# Substitutions in a nanobody against a cupin

The target is a cupin from Betaproteobacteria.

Target sequence: MTRDEFELEMRAAGFTAFTEVSREADGHLDTHSHPFEARALILAGEIRIESDGLSRRYGPGDIFHLAAGAPHSEDYGPAGVHYLAARR

Starting nanobody, numbered sequentially along the chain: EVQLQESGGGLVQAGGSLRLSCAASGSIPSNAIVGWYRQAPGKQREVVAVITPGGLPLYVDSVKGRFTISRDNAKNTVYLQMNSLKPEDTAVYYCNVKVFDEEIKEEWGKGTLVTVSS

Backbone model:
């Protein structure tokens, strides 16, 4: 999915707060949660999300989803990760 | 469960117009995004136009000013008016209904072919 298509679909779905996020190579973030729902389009690099006993990897063009309050941890690839997050 | 059926595709000369219809069997959820997508041969399916749950139409830049999406709730039907058609608009056009819950719930139509000759 392209960035422009992602933004159009997210605005249509009521996700109106957009943030670009960059993370360092081989980084890790321990289990945490947010009070908001998020969907994010990977623009570059890779991220692994561990949530609800499942581990999934995301690369450029992939979208990940985190429900409001969902506990998760993050691991970034050898080139880090850059993504566009939409929140509601 | 919603089932979608597109109609109105066909062969048209460049500069011409077509109106696509998408009839839904059953009720479209009030929180659904309804839209038109297209897939040209050898290319990925792409969004063309959507209607938000609040009724706001949104378009990709390549069709702005030429295409109009509309919805008739009484007929449970979604339309795509396509004007000033170009050969690059040649694709299979798909209707889609999508709800962004914890899981994405979506239904696709089977598609209708639009061919625009030069």
């Amino acid at each position: 999915m392209t960035r422009d298509e992602f933004e159009l679909e997210m605005r249509a779905a009521g996700f109106t707060a957009f943030t670009e996020v960059s993370r360092e190579a081989d980084g890790h973030l321990d289990t945490h949660s947010h009070p908001f729902e998020a969907r994010a389009l990977i623009l570059a690099g890779e991220i692994r999300i561990e949530s609800d006993g499942l581990s999934r990897r995301y690369g450029p063009g992939d979208i990940f989803h985190l429900a409001a309050g969902a506990p998760h941890s993050e691991d970034y690839g050898p080139a880090g990760v850059h993504y566009l997050a939409a929140r509601r | 469960e919603v089932q979608l059926q597109e109609s109105g595709g066909g062969l048209v000369q460049a500069g011409g117009s077509l109106r696509l219809s998408c009839a839904a069997s059953g009720s479209i959820p009030s929180n659904a995004i309804v839209g038109w997508y297209r897939q040209a041969p050898g290319k990925q399916r792409e969004v063309v136009a959507v209607i938000t749950p609040g009724g706001l139409p949104l378009y990709v830049d390549s069709v702005k000013g030429r295409f109009t999406i509309s919805r008739d709730n009484a007929k449970n039907t979604v339309y795509l008016q396509m004007n000033s058609l170009k050969p690059e608009d040649t694709a299979v056009y798909y209707c889609n209904v999508k709800v962004f819950d914890e899981e994405i719930k979506e239904e696709w139509g089977k598609g209708t072919l639009v061919t625009v000759s030069s």

Nothing here has been measured in a laboratory: all structures and all effects on binding are computed predictions.

## Glutamate in place of Ile33

The binder's Ile33, in CDR1, rests against Ala12 and Ala13 of a target helix. Is glutamate here bad news for predicted binding?

Yes, predicted binding suffers, and the starting design remains the current lead. The variant has no reliable pose. Two alanine methyl groups probably offer too little compensation for taking a charge out of water.

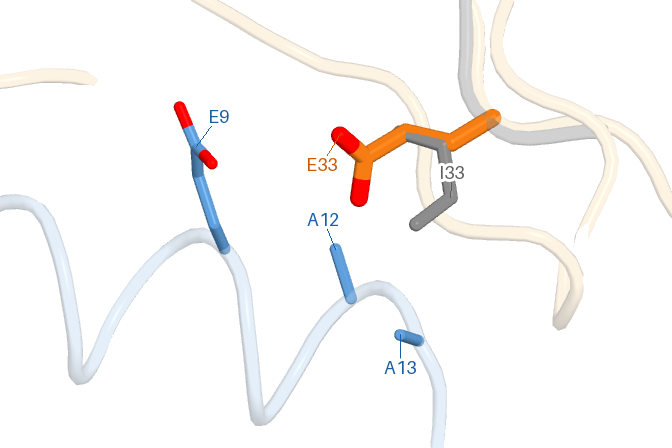
Glutamate in place of Ile33, overlaid on the earlier pose near Glu9, Ala12 and Ala13, with the old side chain gray, the new one orange and target residues blue. The close-ups each come from a single predicted structure, whose polar contacts are dashed; only those that persist from model to model count as bonds in the text.

## Threonine in place of Phe100

Phe100, in the binder's CDR3, touches the target's Met10, Ala13 and Arg39, and its backbone hydrogen-bonds to Arg88. Does threonine compromise modelled binding relative to the current lead?

Yes, it does, and Phe100 stays. The complex cannot be modelled with confidence. Threonine is likely too short and polar to cover the surface beneath the ring.

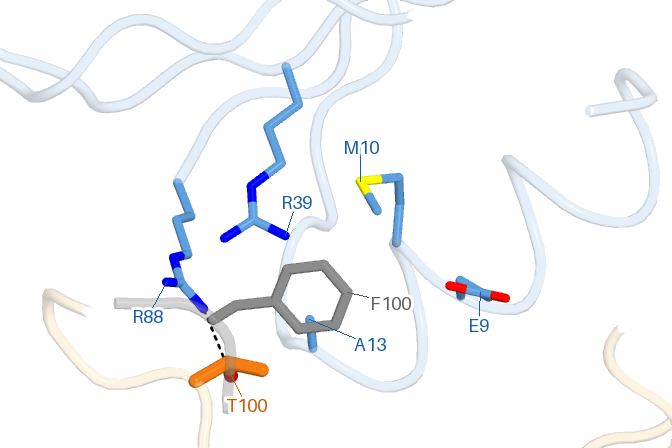
Threonine in place of Phe100, with the target's Met10, Ala13, Arg39 and Arg88.

## Aspartate in place of Glu102

The binder's Glu102, also in CDR3, makes a backbone hydrogen bond to His65 on a target strand. Hypothetically, would aspartate make binding worse or better?

Neither, by the prediction, so the current lead stands. Asp102 makes the same bond, which plausibly depends little on side-chain length.

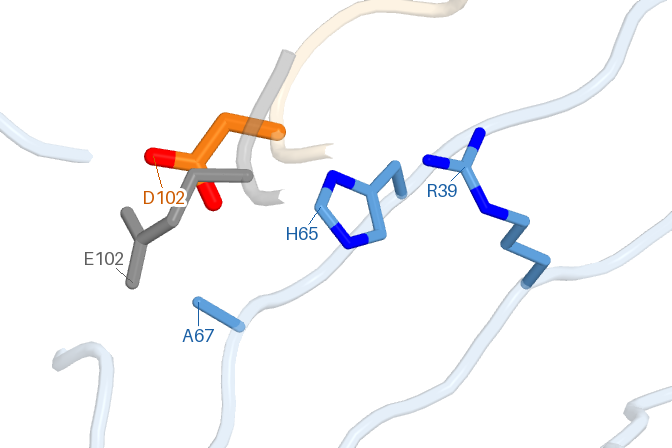
Aspartate in place of Glu102, with the target's Arg39, His65 and Ala67.

## Leucine in place of Glu102

Leucine removes the charge from this binder residue, whose backbone bonds to the target's His65. Which is expected to bind more strongly, the variant or the current lead?

They look equivalent, and glutamate stays. Leu102 leans against His65 instead of hydrogen-bonding to it, while the binder's Ile104 loses its packing with the target's Arg39. The changes may offset one another, and the charge at 102 seems dispensable.

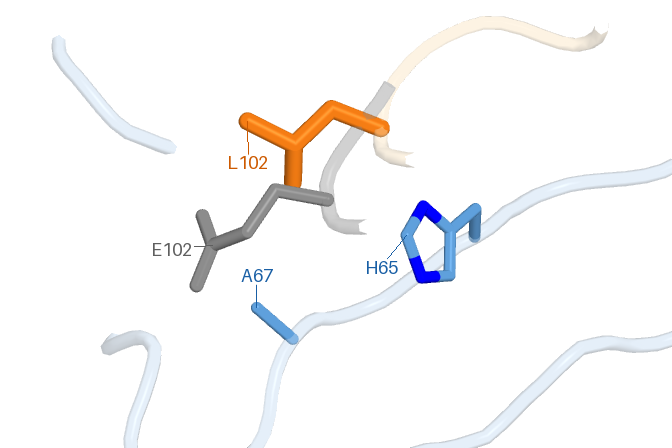
Leucine in place of Glu102, with the target's His65 and Ala67.

## Valine in place of Leu58

Leu58, in the binder's CDR2, lies against Leu8 and Ala12 on the target helix. How does valine there compare with the current lead?

It probably underperforms in predicted binding and is dropped. No dependable pose emerges. Valine is also hydrophobic, but it is shorter and branches nearer the backbone, so it may fail to reach the helix.

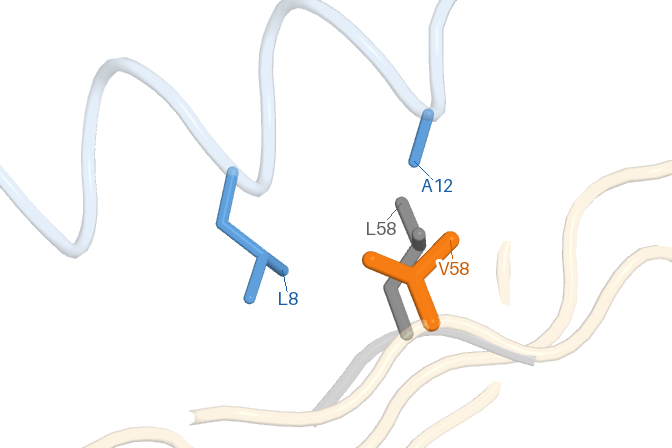
Valine in place of Leu58, with the target's Leu8 and Ala12.

## Tryptophan in place of Tyr59

The binder's Tyr59, in CDR2, only grazes the target's Leu8. Should tryptophan be carried into the next round?

It is optional, since predicted binding seems unaffected, and the current lead keeps tyrosine. Trp59 makes equally little contact with Leu8. A larger ring presumably has nothing to fill at this edge of the interface.

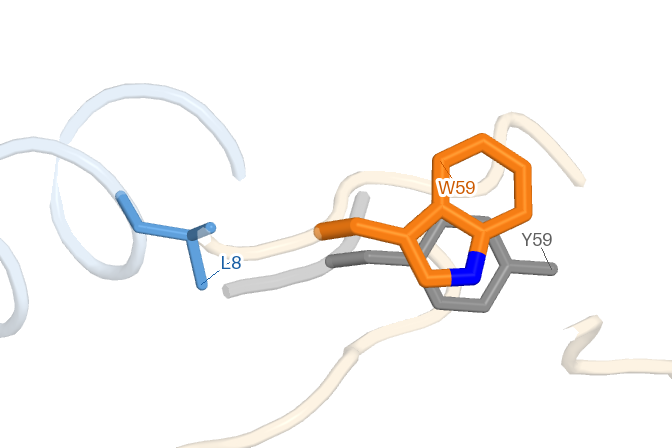
Tryptophan in place of Tyr59, with the target's Leu8.

## Lysine in place of Ile33

Lysine puts a positive charge where the binder's Ile33 meets the target's Ala12 and Ala13. Is that bad news for modelled binding?

Yes, the prediction worsens, and isoleucine stays. The variant's placement is uncertain, even with the target's acidic Glu9 nearby as a possible partner. Since both charges fare poorly, this spot seems to prefer a nonpolar side chain.

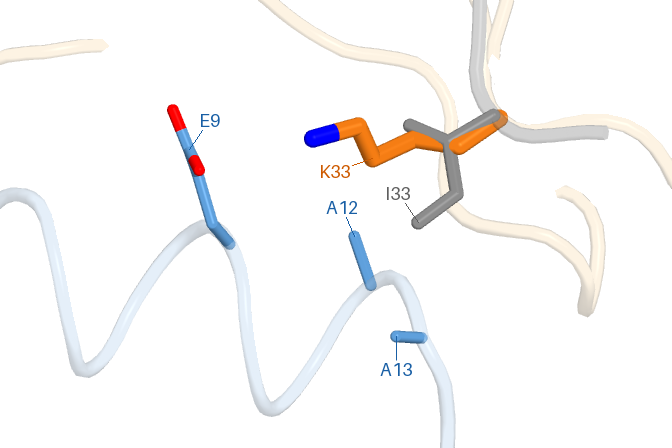
Lysine in place of Ile33, overlaid on the earlier pose near the target's Glu9, Ala12 and Ala13.

## Serine in place of Thr52

Thr52, in the binder's CDR2, sits against the target's Ala12. Does serine compromise predicted binding relative to the current lead?

No, it is a predicted improvement, and this variant becomes the current lead. Ser52 still touches Ala12, and the binder's Val50 now reaches it too, although Ile104 loses its packing with the target's Arg39. Removing threonine's methyl group may let the helix settle closer to CDR2.

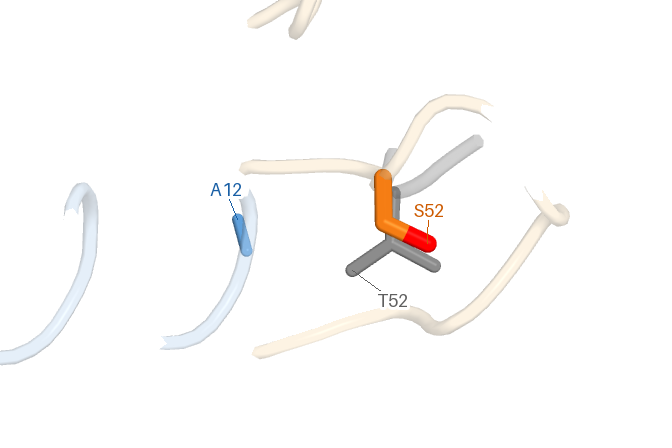
Serine in place of Thr52, with the target's Ala12.

## Aspartate in place of Glu102, alongside Ser52

In the current lead, the binder's Glu102 both touches the target's His65 and bonds to it through the backbone. Would aspartate now make modelled binding worse or better?

Again neither, so Glu102 remains. Asp102 keeps the hydrogen bond and gives up the packing, which suggests that the extra contact is worth little.

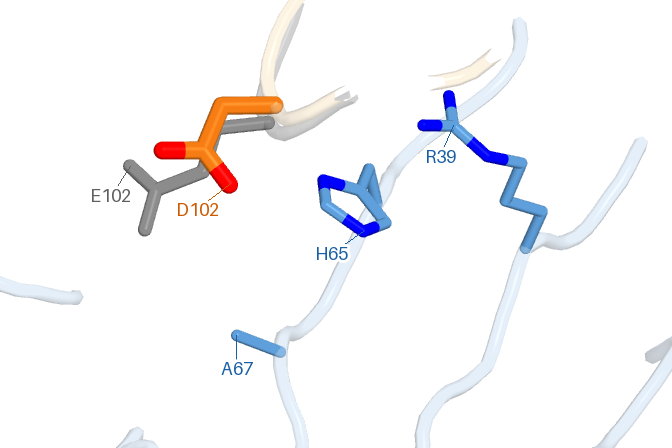
Aspartate in place of Glu102 in the Ser52 design, with the target's Arg39, His65 and Ala67.

## Leucine in place of Phe100

The binder's Phe100 covers the target's Met10, Ala13 and Arg39. Which ranks higher in predicted binding, leucine here or the current lead?

Neither comes out ahead, and phenylalanine stays. Leu100 keeps Met10 and Ala13 and meets Arg39 through a backbone hydrogen bond. Elsewhere, the binder's Glu103 gains a salt bridge to the target's Arg56, while Val50 loses contact with Ala12 and Glu102 loses its bond to His65. Taken with the threonine result, this suggests that hydrophobic bulk matters more than an aromatic ring, though the other shifts blur the comparison.

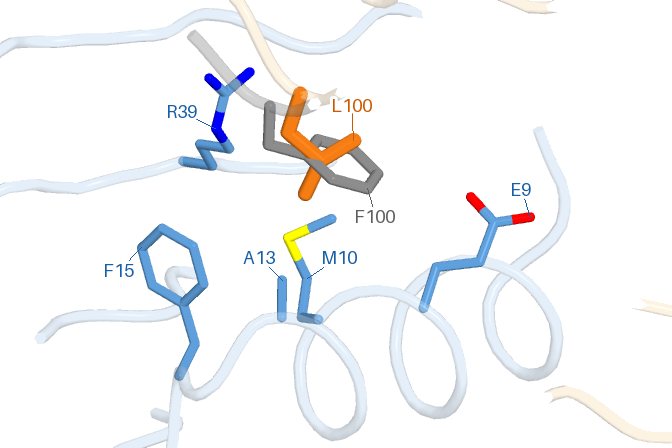
Leucine in place of Phe100, with the target's Met10, Ala13, Phe15 and Arg39.

## Leucine in place of Val50

Val50, in the binder's CDR2, contacts the target's Leu8 and Ala12. How does leucine there compare with the current lead?

It probably outperforms it in predicted binding and takes over as the current lead, with Ser52 retained. Leu50 keeps both contacts and also reaches the target's Glu9. The longer side chain likely fills spare room along the helix face.

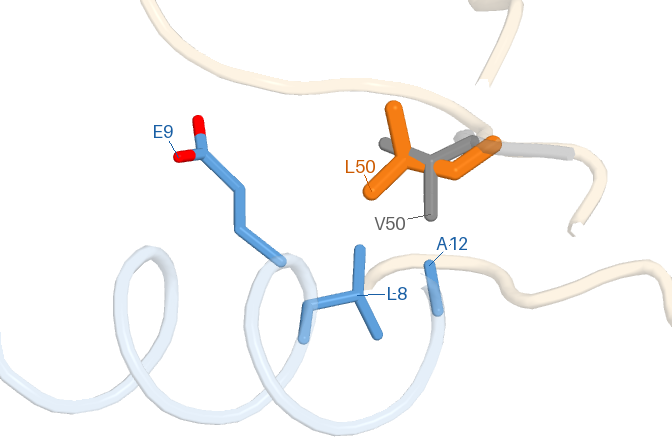
Leucine in place of Val50, with the target's Leu8, Glu9 and Ala12.

## Proline in place of Leu58

The binder's Leu58 now rests on the target's Arg11 as well as Leu8 and Ala12. Should proline go into the next round?

No, it seems to undermine predicted binding severely, so Leu58 stays. The model finds no convincing arrangement for the pair. Like valine, proline lacks leucine's reach. It also restricts the backbone and removes an amide hydrogen, which may explain the larger loss.

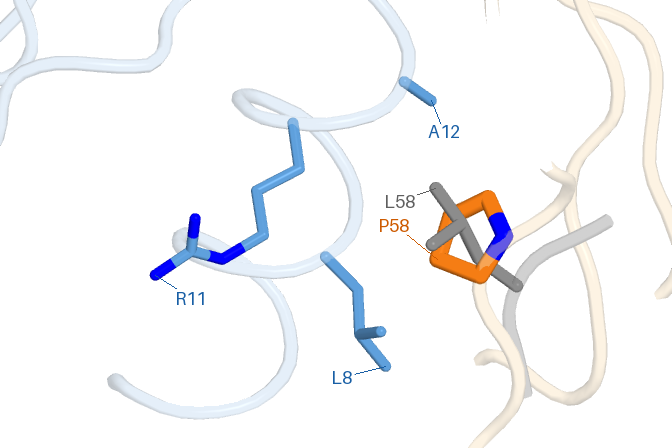
Proline in place of Leu58, with the target's Leu8, Arg11 and Ala12.

## Aspartate in place of Ile104

Ile104, in the binder's CDR3, only brushes Arg39 on a target strand in the current lead. Is aspartate here bad news for predicted binding?

No, it is good news: predicted binding rises, and Asp104 joins Leu50 and Ser52 in the current lead. It forms a salt bridge with Arg39, while the binder's Glu102 loses its backbone bond to His65. Pairing with the arginine's positive charge apparently outweighs that loss.

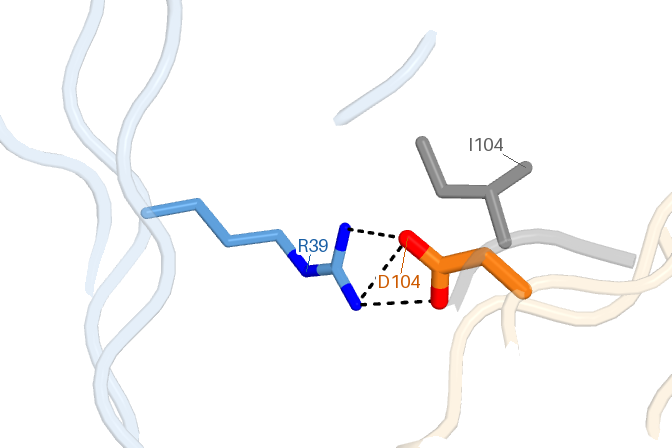
Aspartate in place of Ile104, with the target's Arg39.

## Valine in place of Ile33

Valine shortens the binder side chain that lies on the target's Ala12 and Ala13. Does it compromise modelled binding relative to the current lead?

No, the prediction improves, and the current lead takes on Val33. It touches the same two alanines, so the contacts do not explain the gain. A smaller side chain that is still nonpolar may simply fit more comfortably.

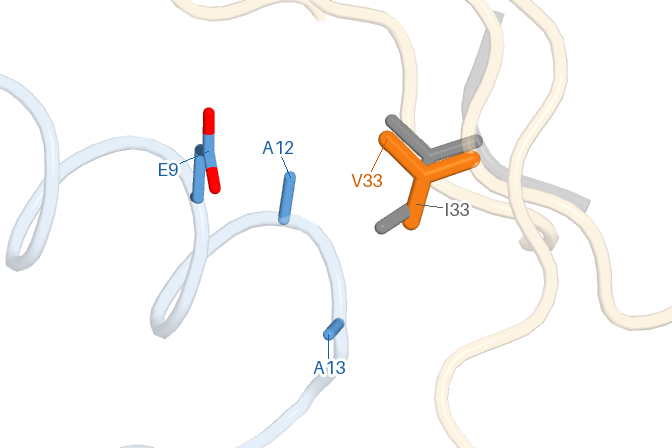
Valine in place of Ile33, with the target's Glu9, Ala12 and Ala13.

## Phenylalanine in place of Tyr59

Phenylalanine removes the hydroxyl from the binder's Tyr59, which scarcely meets the target's Leu8. Would predicted binding be worse or better?

Neither, and tyrosine is kept. Phe59 is just as marginal a contact. All three aromatic residues behave alike here, probably because the position lies mostly outside the interface.

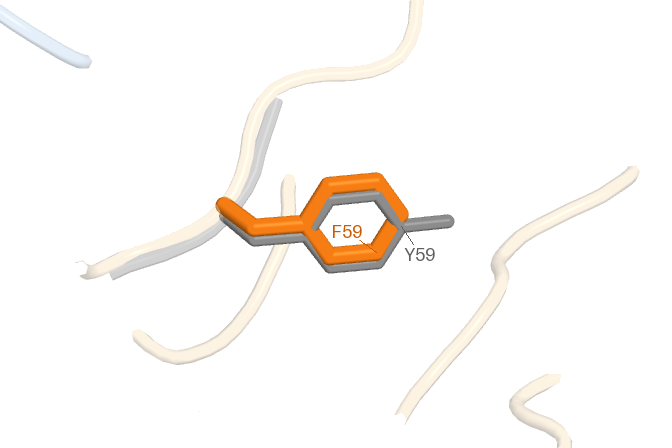
Phenylalanine in place of Tyr59, with no target residue close enough to be drawn.

## Glycine in place of Val33

Glycine removes the binder side chain resting on the target's Ala12 and Ala13. Which is expected to bind more strongly, the variant or the current lead?

The current lead, by a wide margin, so Val33 stays. Gly33 holds no stable contact with the target, and the binder's Phe100 loses its packing with Met10 and Arg39. A salt bridge gained between the binder's Lys98 and the target's Glu9 does not compensate. Valine probably both covers the alanines and helps position CDR3.

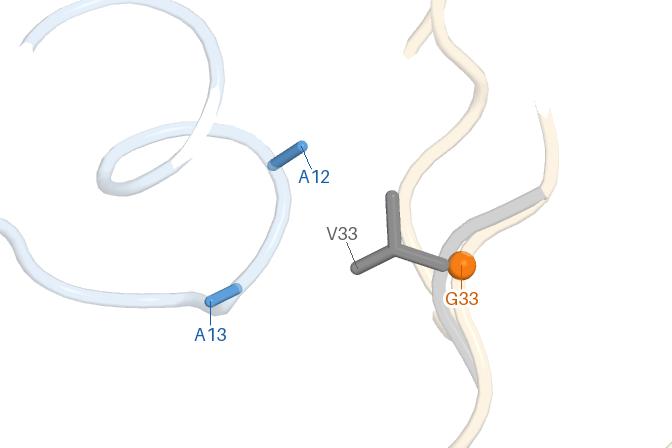
Glycine in place of Val33, with the target's Ala12 and Ala13.

## The resulting design

The best design overall carries Val33, Leu50, Ser52 and Asp104. It is predicted to bind far better than the starting nanobody, and its interface is modelled with confidence.

Final sequence: EVQLQESGGGLVQAGGSLRLSCAASGSIPSNAVVGWYRQAPGKQREVVALISPGGLPLYVDSVKGRFTISRDNAKNTVYLQMNSLKPEDTAVYYCNVKVFDEEDKEEWGKGTLVTVSS

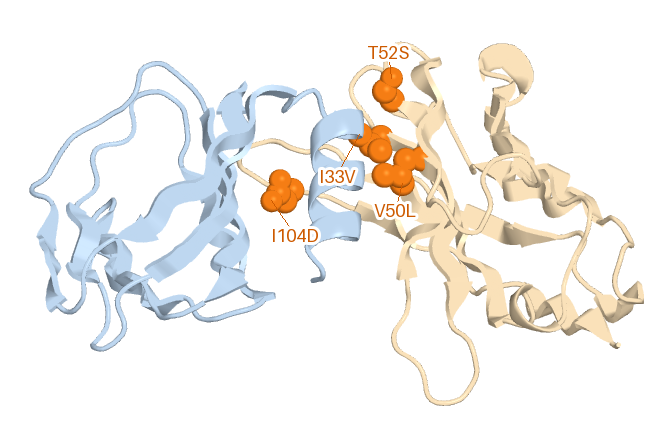
The whole final complex, with the target pale blue, the binder pale orange and the side chains that differ from the start as orange spheres.

## What does this target want from a binder?

The predictions favor closely fitted, mostly nonpolar cover for the target helix around Leu8, Ala12 and Ala13. On the binder, that means compact valine at 33, the reach of leucine at 50 and 58, and a small serine at 52. In the framework, Val47 touches the target's Glu5 and Leu8, and Tyr37 hydrogen-bonds to Glu9, though neither binder residue is varied here.

In CDR3, the predictions favor a bulky hydrophobic residue at 100, either phenylalanine or leucine, over the target's Met10 and Ala13. They also favor aspartate at 104 to pair with Arg39. Backbone hydrogen bonds from the binder's Phe100 to Arg88 and from Asp101 to Arg39 complete this side. Binder positions 59 and 102 tolerate the substitutions tried, and Glu102 ends up against the target's Ala67.

The predictions argue against either charge or glycine at binder position 33, valine or especially proline at 58, and a small polar residue such as threonine at 100.